Editing a nanobody against a YwqK family antitoxin

The starting design was a nanobody that could not be placed with confidence on its target, a YwqK family antitoxin from Nocardiopsaceae (possibly just one domain of it). Every structure and binding effect here is a computed best guess, and none was measured.

Target: MKRVRDDEVDGDEFGTLLYEGEPFTGEVVEAAPSGQIISLMTYKDGYEDGPWLEWYPDGSPRIEGQNVFGKGAVGRWREWYSNGQLAKDQEFDERGNEISRRQWDEDGNLVEDVMYRK

Starting nanobody: QVQLQESGGGLVQAGDSLRLSCAASGRTSDIAYMGWFRQAPGKEREFVAASASSTRYADSVKGRFTISRNNAKNTVYLQMNSLKPEDTAVYYCVAVVFRGPRRRRIYPSIYYWGQGTQVTVSS

Predicted starting complex, target first:
């Protein structure tokens, strides 16, 4: 799978990701000044498809999820605070609709717990 | 955090017209663009049309479908003329939010989908 840097790509007004003027298929990585990879975003034909991973500069996870072309987010998506506490835990169905969401504050207290009926 | 409500689907004959609408509510100020996808039985969901400062259409619908948007109402419309049996599908409204301004060259997208509205075109 082709991998390019975030500064080698550009987006149009509809969010289509272009590499050298063409819709991109592969991975886009962003690195902190230290060289630490802080994001890896996967695309197909210029649209999000596959893993979506982000890290804090110290290498700890920030976001973990995945997309499917034409649907957006699917499955489980998690987000953490920089202190390692889970901040958000979402589930999306195979159509790309959010079916549940939990959120916590930085101390680990549950502040939102929502189930959408299906 | 965006909710979509679609309307306007139905059963029609080839050559007829239909108008779909989709109203967005919730955090609508974050919406970058709205549009329509469709999915026929046994097929992948496919792009139909999108509206931002300009419009974009799939080749299969150009000249027959027109997307329009009322920004004050956060509502997008799809006027479907000269319908064909091959247009039969569930039509999904989409609202797309870009994640944040710090990624100016990359537009990480969050997609919000409607429940879908069935359009059936009989021959």
């Amino acid at each position: 799978m082709k991998r390019v840097r975030d500064d080698e790509v550009d987006g149009d007004e509809f969010g289509t990701l272009l590499y050298e003027g063409e819709p991109f298929t592969g991975e886009v990585v962003e690195a902190a000044p230290s060289g630490q990879i802080i994001s890896l975003m996967t695309y197909k034909d210029g649209y999000e498809d596959g893993p979506w991973l982000e890290w804090y500069p110290d290498g700890s996870p920030r976001i973990e999820g995945q997309n499917v072309f034409g649907k957006g987010a699917v499955g489980r998506w998690r987000e953490w605070y920089s202190n390692g506490q889970l901040a958000k835990d979402q589930e999306f169905d195979e159509r790309g609709n959010e079916i549940s969401r939990r959120q916590w504050d930085e101390d680990g207290n549950l502040v939102e717990d929502v189930m959408y009926r299906k | 955090q965006v909710q979509l409500q679609e309307s306007g689907g139905g059963l029609v004959q080839a050559g007829d017209s239909l108008r779909l609408s989709c109203a967005a509510s919730g955090r609508t100020s974050d919406i970058a663009y709205m549009g329509w996808f469709r999915q026929a039985p046994g097929k992948e969901r496919e792009f139909v049309a999108a509206s931002a400062s300009s419009t974009r259409y799939a080749d299969s619908v150009k000249g027959r479908f027109t997307i329009s948007r009322n920004n004050a109402k956060n509502t997008v419309y799809l006027q479907m003329n000269s319908l064909k049996p091959e247009d039969t599908a569930v039509y999904y409204c989409v609202a797309v939010v870009f994640r944040g301004p710090r990624r100016r060259r990359i537009y990480p997208s969050i997609y919000y989908w409607g429940q879908g509205t069935q359009v059936t075109v009989s021959s």

Residues are numbered sequentially along each chain, without an antibody numbering scheme. Each candidate carried one nanobody edit and was compared with the current lead, initially the starting design.

The first candidate, P108L in CDR3, was predicted to bind far better and became the current lead. There was no reliable proline pose to compare, but Leu108 settled against the target's Trp52 and Trp77. Leucine suits such broad aromatic surfaces, and removing proline may also have freed the loop's backbone.

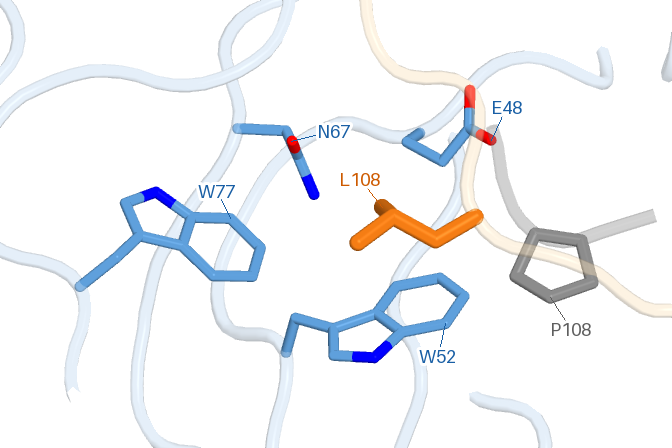
P108L near target Glu48, Trp52, Asn67 and Trp77, with the old side chain gray, the new one orange and target residues blue. Each close-up shows one of several predicted models, with close polar atoms joined by dashes; only those that persist from model to model count as bonds in the text.

Next door, S109H improved predicted binding and was carried forward. Serine had hydrogen bonded to target Glu48 through both backbone and side chain. Histidine kept those bonds, added one to the target's Phe14 backbone, and nestled against Gly15, Tyr47 and Glu48, while the binder's Leu108 also gained contact with Glu48. A small polar ring apparently filled the space without giving up serine's bonding.

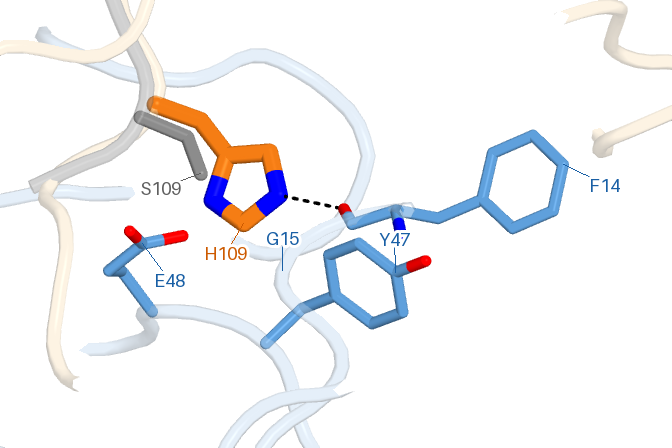
S109H with target Phe14, Gly15, Tyr47 and Glu48.

In CDR2, S53T left predicted binding about the same, so the current lead stood. Threonine retained the backbone hydrogen bond to target Glu13 but lost the side-chain one, which suggests the latter mattered little.

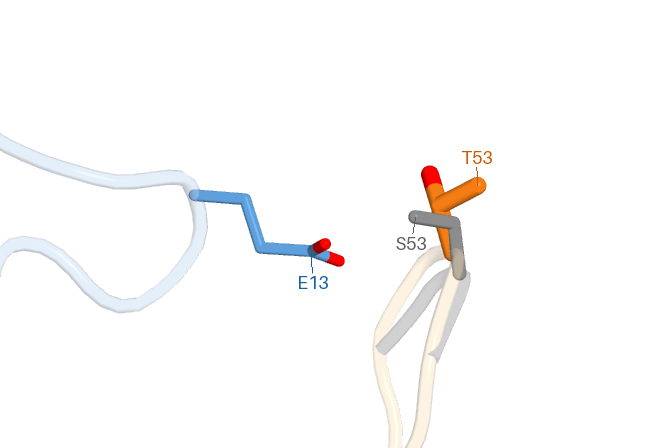
S53T beside target Glu13.

R103H in CDR3 also made no real difference to the prediction and was set aside. Arginine's salt bridge to target Asp6 gave way to histidine resting against Glu30. Either the new contact compensated or the bridge had contributed little.

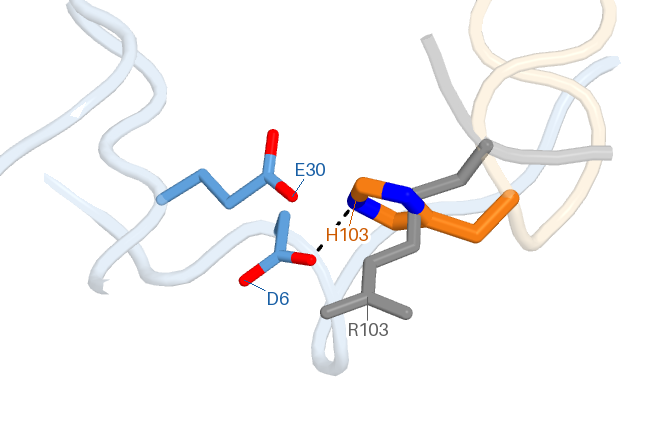
R103H with target Asp6 and Glu30.

With I106V in CDR3, predicted binding held level and isoleucine stayed. It had touched the target's Asp6, Val9, Leu17 and Met41, whereas the shorter valine reached only Leu17 and Met41. That hydrophobic pair may be the useful part of the patch.

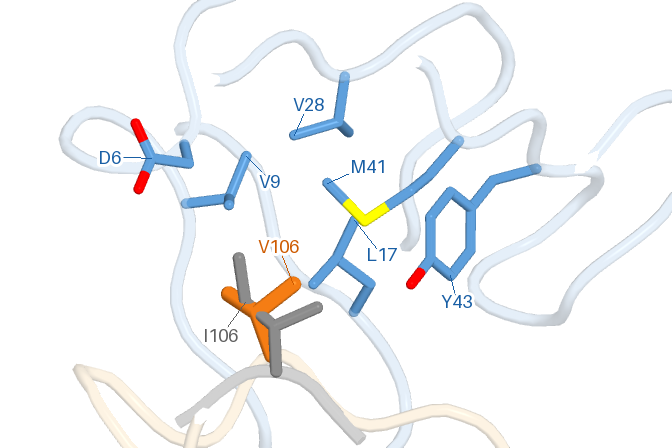
I106V among target Asp6, Val9, Leu17 and Met41.

The CDR2 edit S51Q was predicted to bind about as well and was not kept. Both side chains only grazed target Phe14. The binder's Ser53 lost its backbone hydrogen bond to Glu13, at no evident cost.

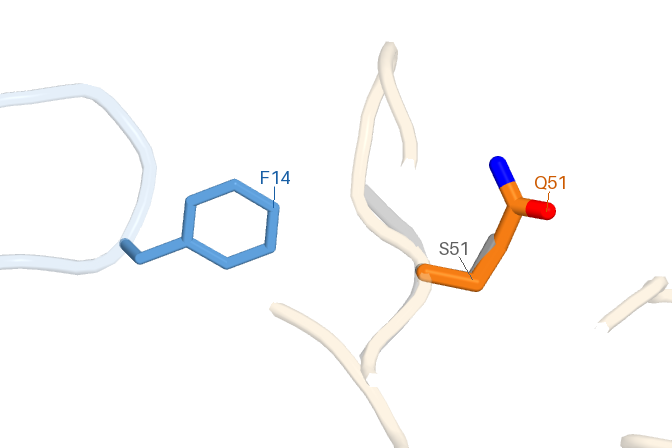
S51Q near target Phe14.

Back in CDR3, L108V was predicted to bind worse and was dropped. Valine still met target Glu48, Trp52 and Trp77, and the binder's Ile106 and Tyr107 gained contacts with Tyr43. However, framework Trp113 lost its packing against target Lys71 and its hydrogen bond to that residue's backbone. The shorter side chain may have changed how the loop sat.

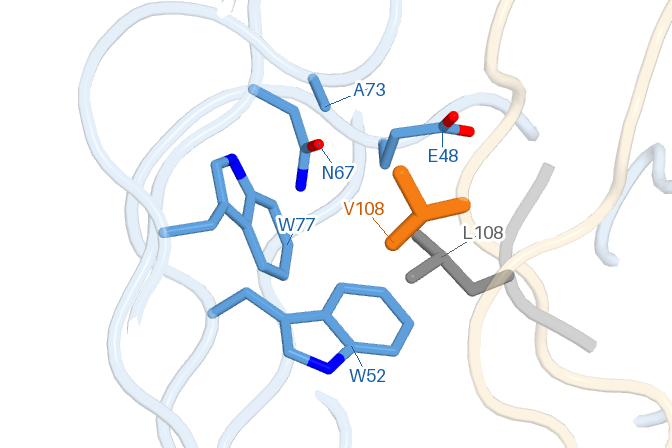
L108V with target Glu48, Trp52 and Trp77.

A50G in CDR2 weakened predicted binding, so alanine remained. Its methyl group had pressed against target Phe14, which glycine hardly reached. Losing that small hydrophobic contact was the likely cause, perhaps along with added backbone flexibility.

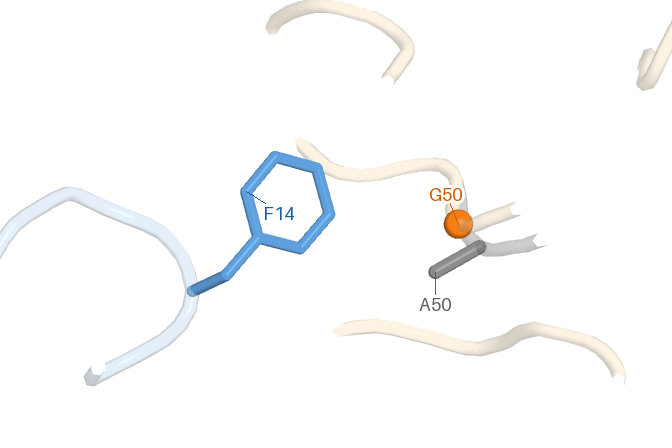
A50G beside target Phe14.

For A52Y, also in CDR2, the predicted binding was essentially unchanged, and the edit was left out. Tyrosine lay against target Glu13 and Phe14 just as alanine had, while the binder's Arg99 lost its salt bridge to Glu79. There seemed to be room for a ring but no net reward.

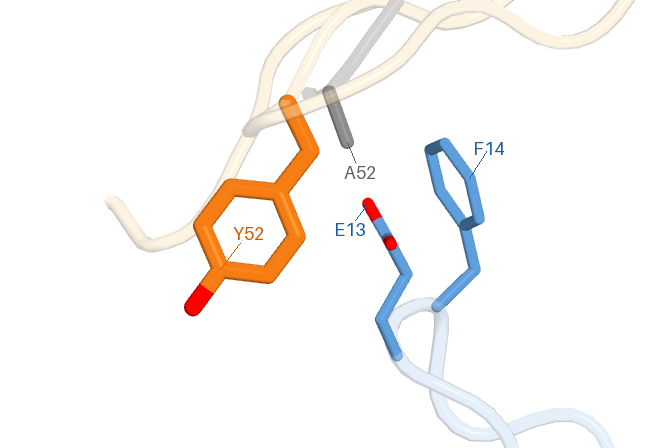
A52Y with target Glu13 and Phe14.

The candidate with H109Y in CDR3 was predicted to bind far worse and was discarded. Tyrosine kept only the contact with target Gly15, losing the hydrogen bonds to Phe14 and Glu48 and the packing with Tyr47 and Glu48. The binder's Phe98 also came away from Phe14 and Gly15, and its Ile106 from Leu17. New contacts from binder Arg99, Tyr111 and Trp113 did not compensate. The larger ring, lacking histidine's nitrogens, probably could not fit and bond in the same way.

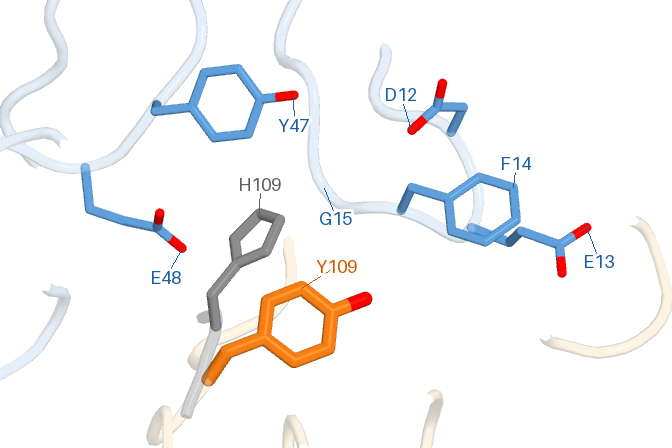
H109Y with target Phe14, Gly15, Tyr47 and Glu48.

R102G in CDR3 had little effect on predicted binding and was not adopted. Arginine had only brushed target Trp52 and Glu54, and glycine made no lasting contact. The binder's Arg105 also lost its salt bridge to Asp10, apparently without penalty.

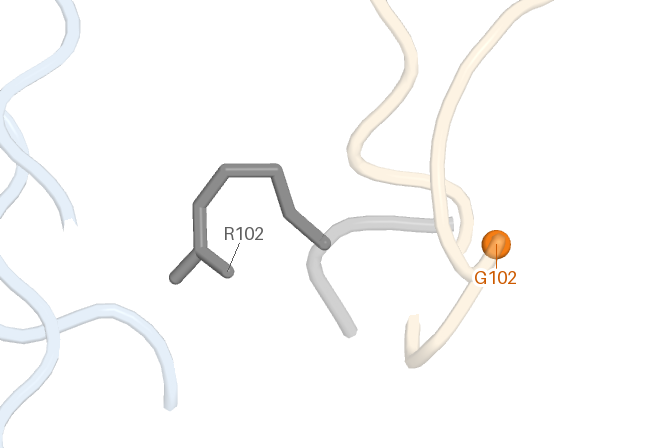
R102G, with the old binder laid onto the new pose and no target residue close enough to draw.

S53D in CDR2 came out level in predicted binding, and serine stayed. Aspartate kept the backbone hydrogen bond to target Glu13 but replaced the side-chain bond with a nearby like charge. As with threonine, side-chain identity seemed unimportant here.

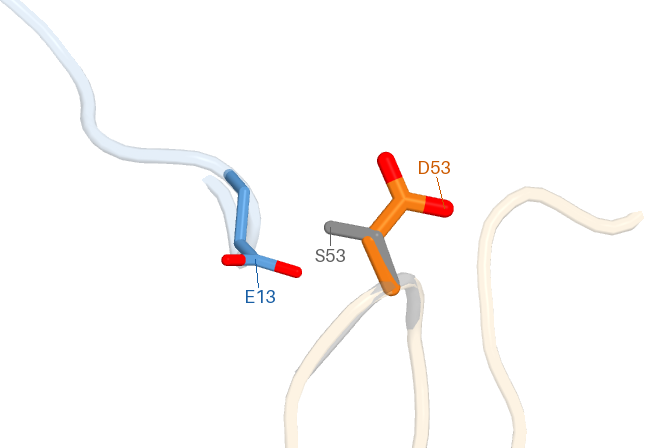
S53D beside target Glu13.

Predicted binding fell with L108Q in CDR3, which was rejected. Glutamine preserved the contacts with target Glu48, Trp52 and Trp77 and added a hydrogen bond to Asn67, but binder Trp113 again let go of Lys71. A polar amide may also be a poorer partner for the tryptophans than leucine.

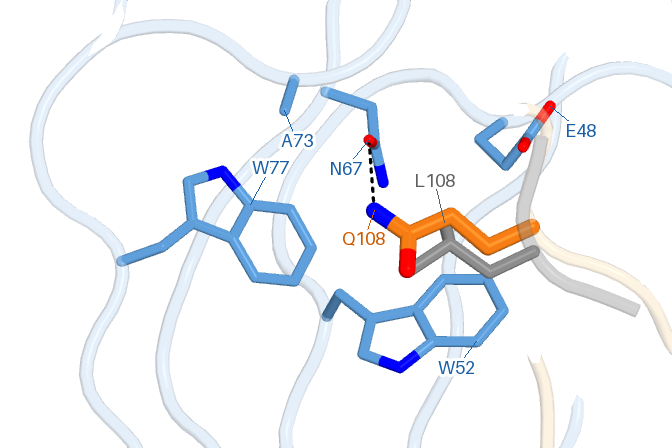
L108Q with target Glu48, Trp52, Asn67 and Trp77.

At the same position, L108F was predicted to bind far worse, and leucine was retained. Phenylalanine touched target Trp52 and Trp77 but not Glu48. Binder Trp113 lost Lys71 once more, and Ser53 lost its backbone bond to Glu13. Since smaller, polar and bulkier replacements all fell short, both leucine's shape and its hydrophobicity probably mattered.

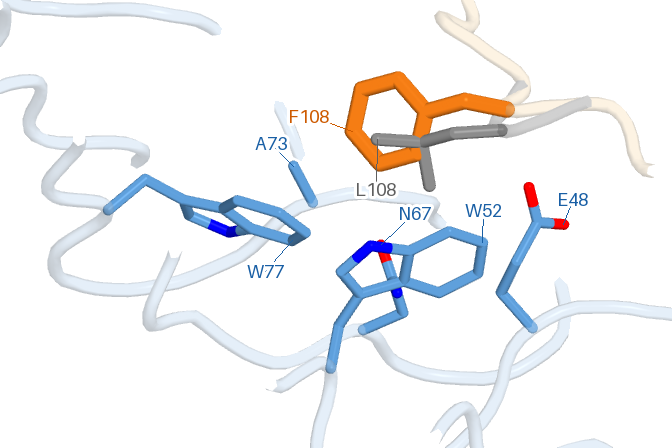
L108F with target Glu48, Trp52 and Trp77.

Y107V in CDR3 was predicted to bind better and became the current lead. Tyrosine had skimmed target Tyr43 and Glu48, and valine was similarly loose against those residues, Gly15 and Trp52. The binder's Arg104 gained packing and a salt bridge with target Asp10, while Arg105 lost its bridge there and CDR1's Tyr33 lost a hydrogen bond to the Phe14 backbone. These exchanges did not clearly explain the gain, though the smaller side chain may have let the loop settle.

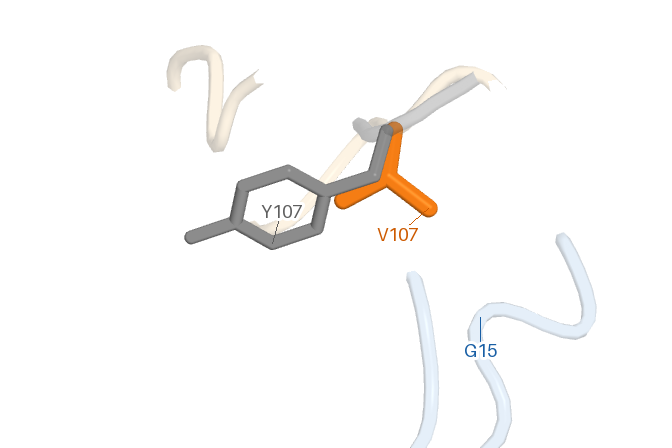
Y107V near target Gly15.

On that background, T55L in CDR2 did not shift predicted binding appreciably and was passed over. Like threonine, leucine made only glancing contact with target Phe14, so its extra hydrophobic surface seemingly went unused.

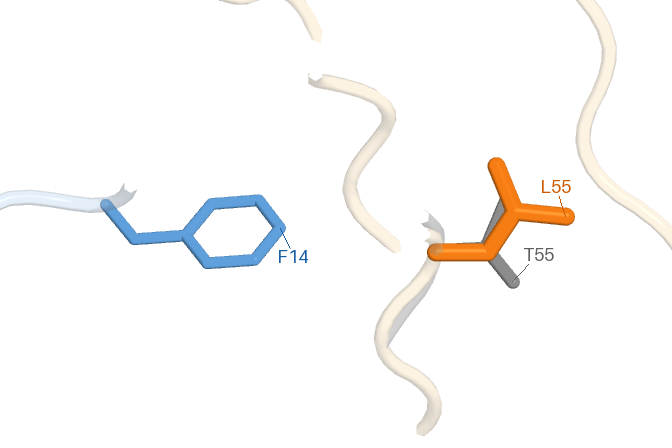
T55L near target Phe14.

S51P in CDR2 was predicted to bind worse and was not kept. Proline and serine both just skirted target Phe14, so contacts did not explain the drop. Since glutamine had been tolerated, proline's constrained backbone and missing amide hydrogen are plausible causes.

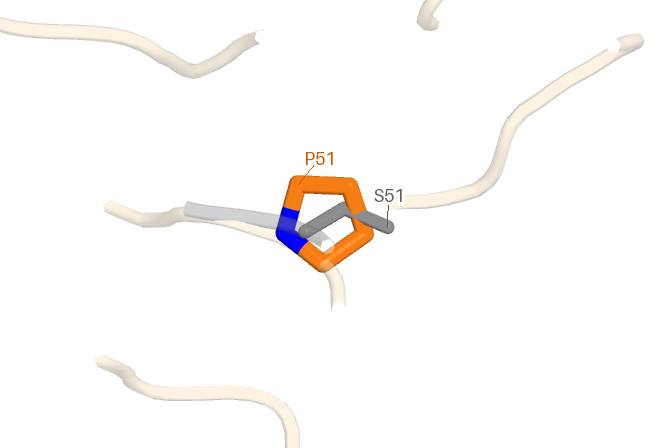
S51P, with no target residue close enough to draw.

The best design overall combined P108L, S109H and Y107V. It had a confidently modelled interface and was predicted to bind far better than the start.

Final nanobody: QVQLQESGGGLVQAGDSLRLSCAASGRTSDIAYMGWFRQAPGKEREFVAASASSTRYADSVKGRFTISRNNAKNTVYLQMNSLKPEDTAVYYCVAVVFRGPRRRRIVLHIYYWGQGTQVTVSS

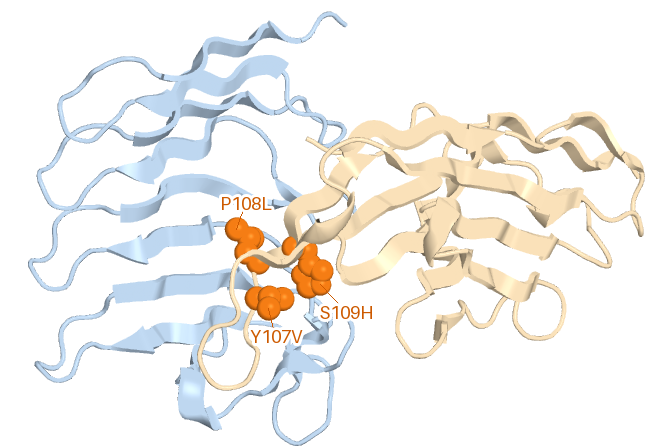
The final complex, with the target pale blue, the binder pale orange and side chains that differ from the start as orange spheres.

Against this target, the predictions favor an interface centred on CDR3: leucine at 108 against the target's Trp52 and Trp77, histidine at 109 bonding to Glu48 and the Phe14 backbone, and valine over tyrosine at 107. Isoleucine or valine at 106 can cover target Leu17 and Met41. Target Phe14 is surrounded by the binder's Tyr33, Ala50, Ala52, Arg56 and Phe98, with alanine preferred to glycine at 50. The contact between binder Trp113 and target Lys71 looks worth preserving, although Trp113 itself was never edited.

In the final model, binder arginines 56, 99, 102, 103 and 104 pair with acidic target residues, but replacing 102 or 103 in an earlier lead changed little. Positions 52, 53 and 55 also tolerated the edits tried. The predictions argue against glycine at 50, proline at 51, valine or glutamine at 108, and most strongly against phenylalanine at 108 and tyrosine at 109.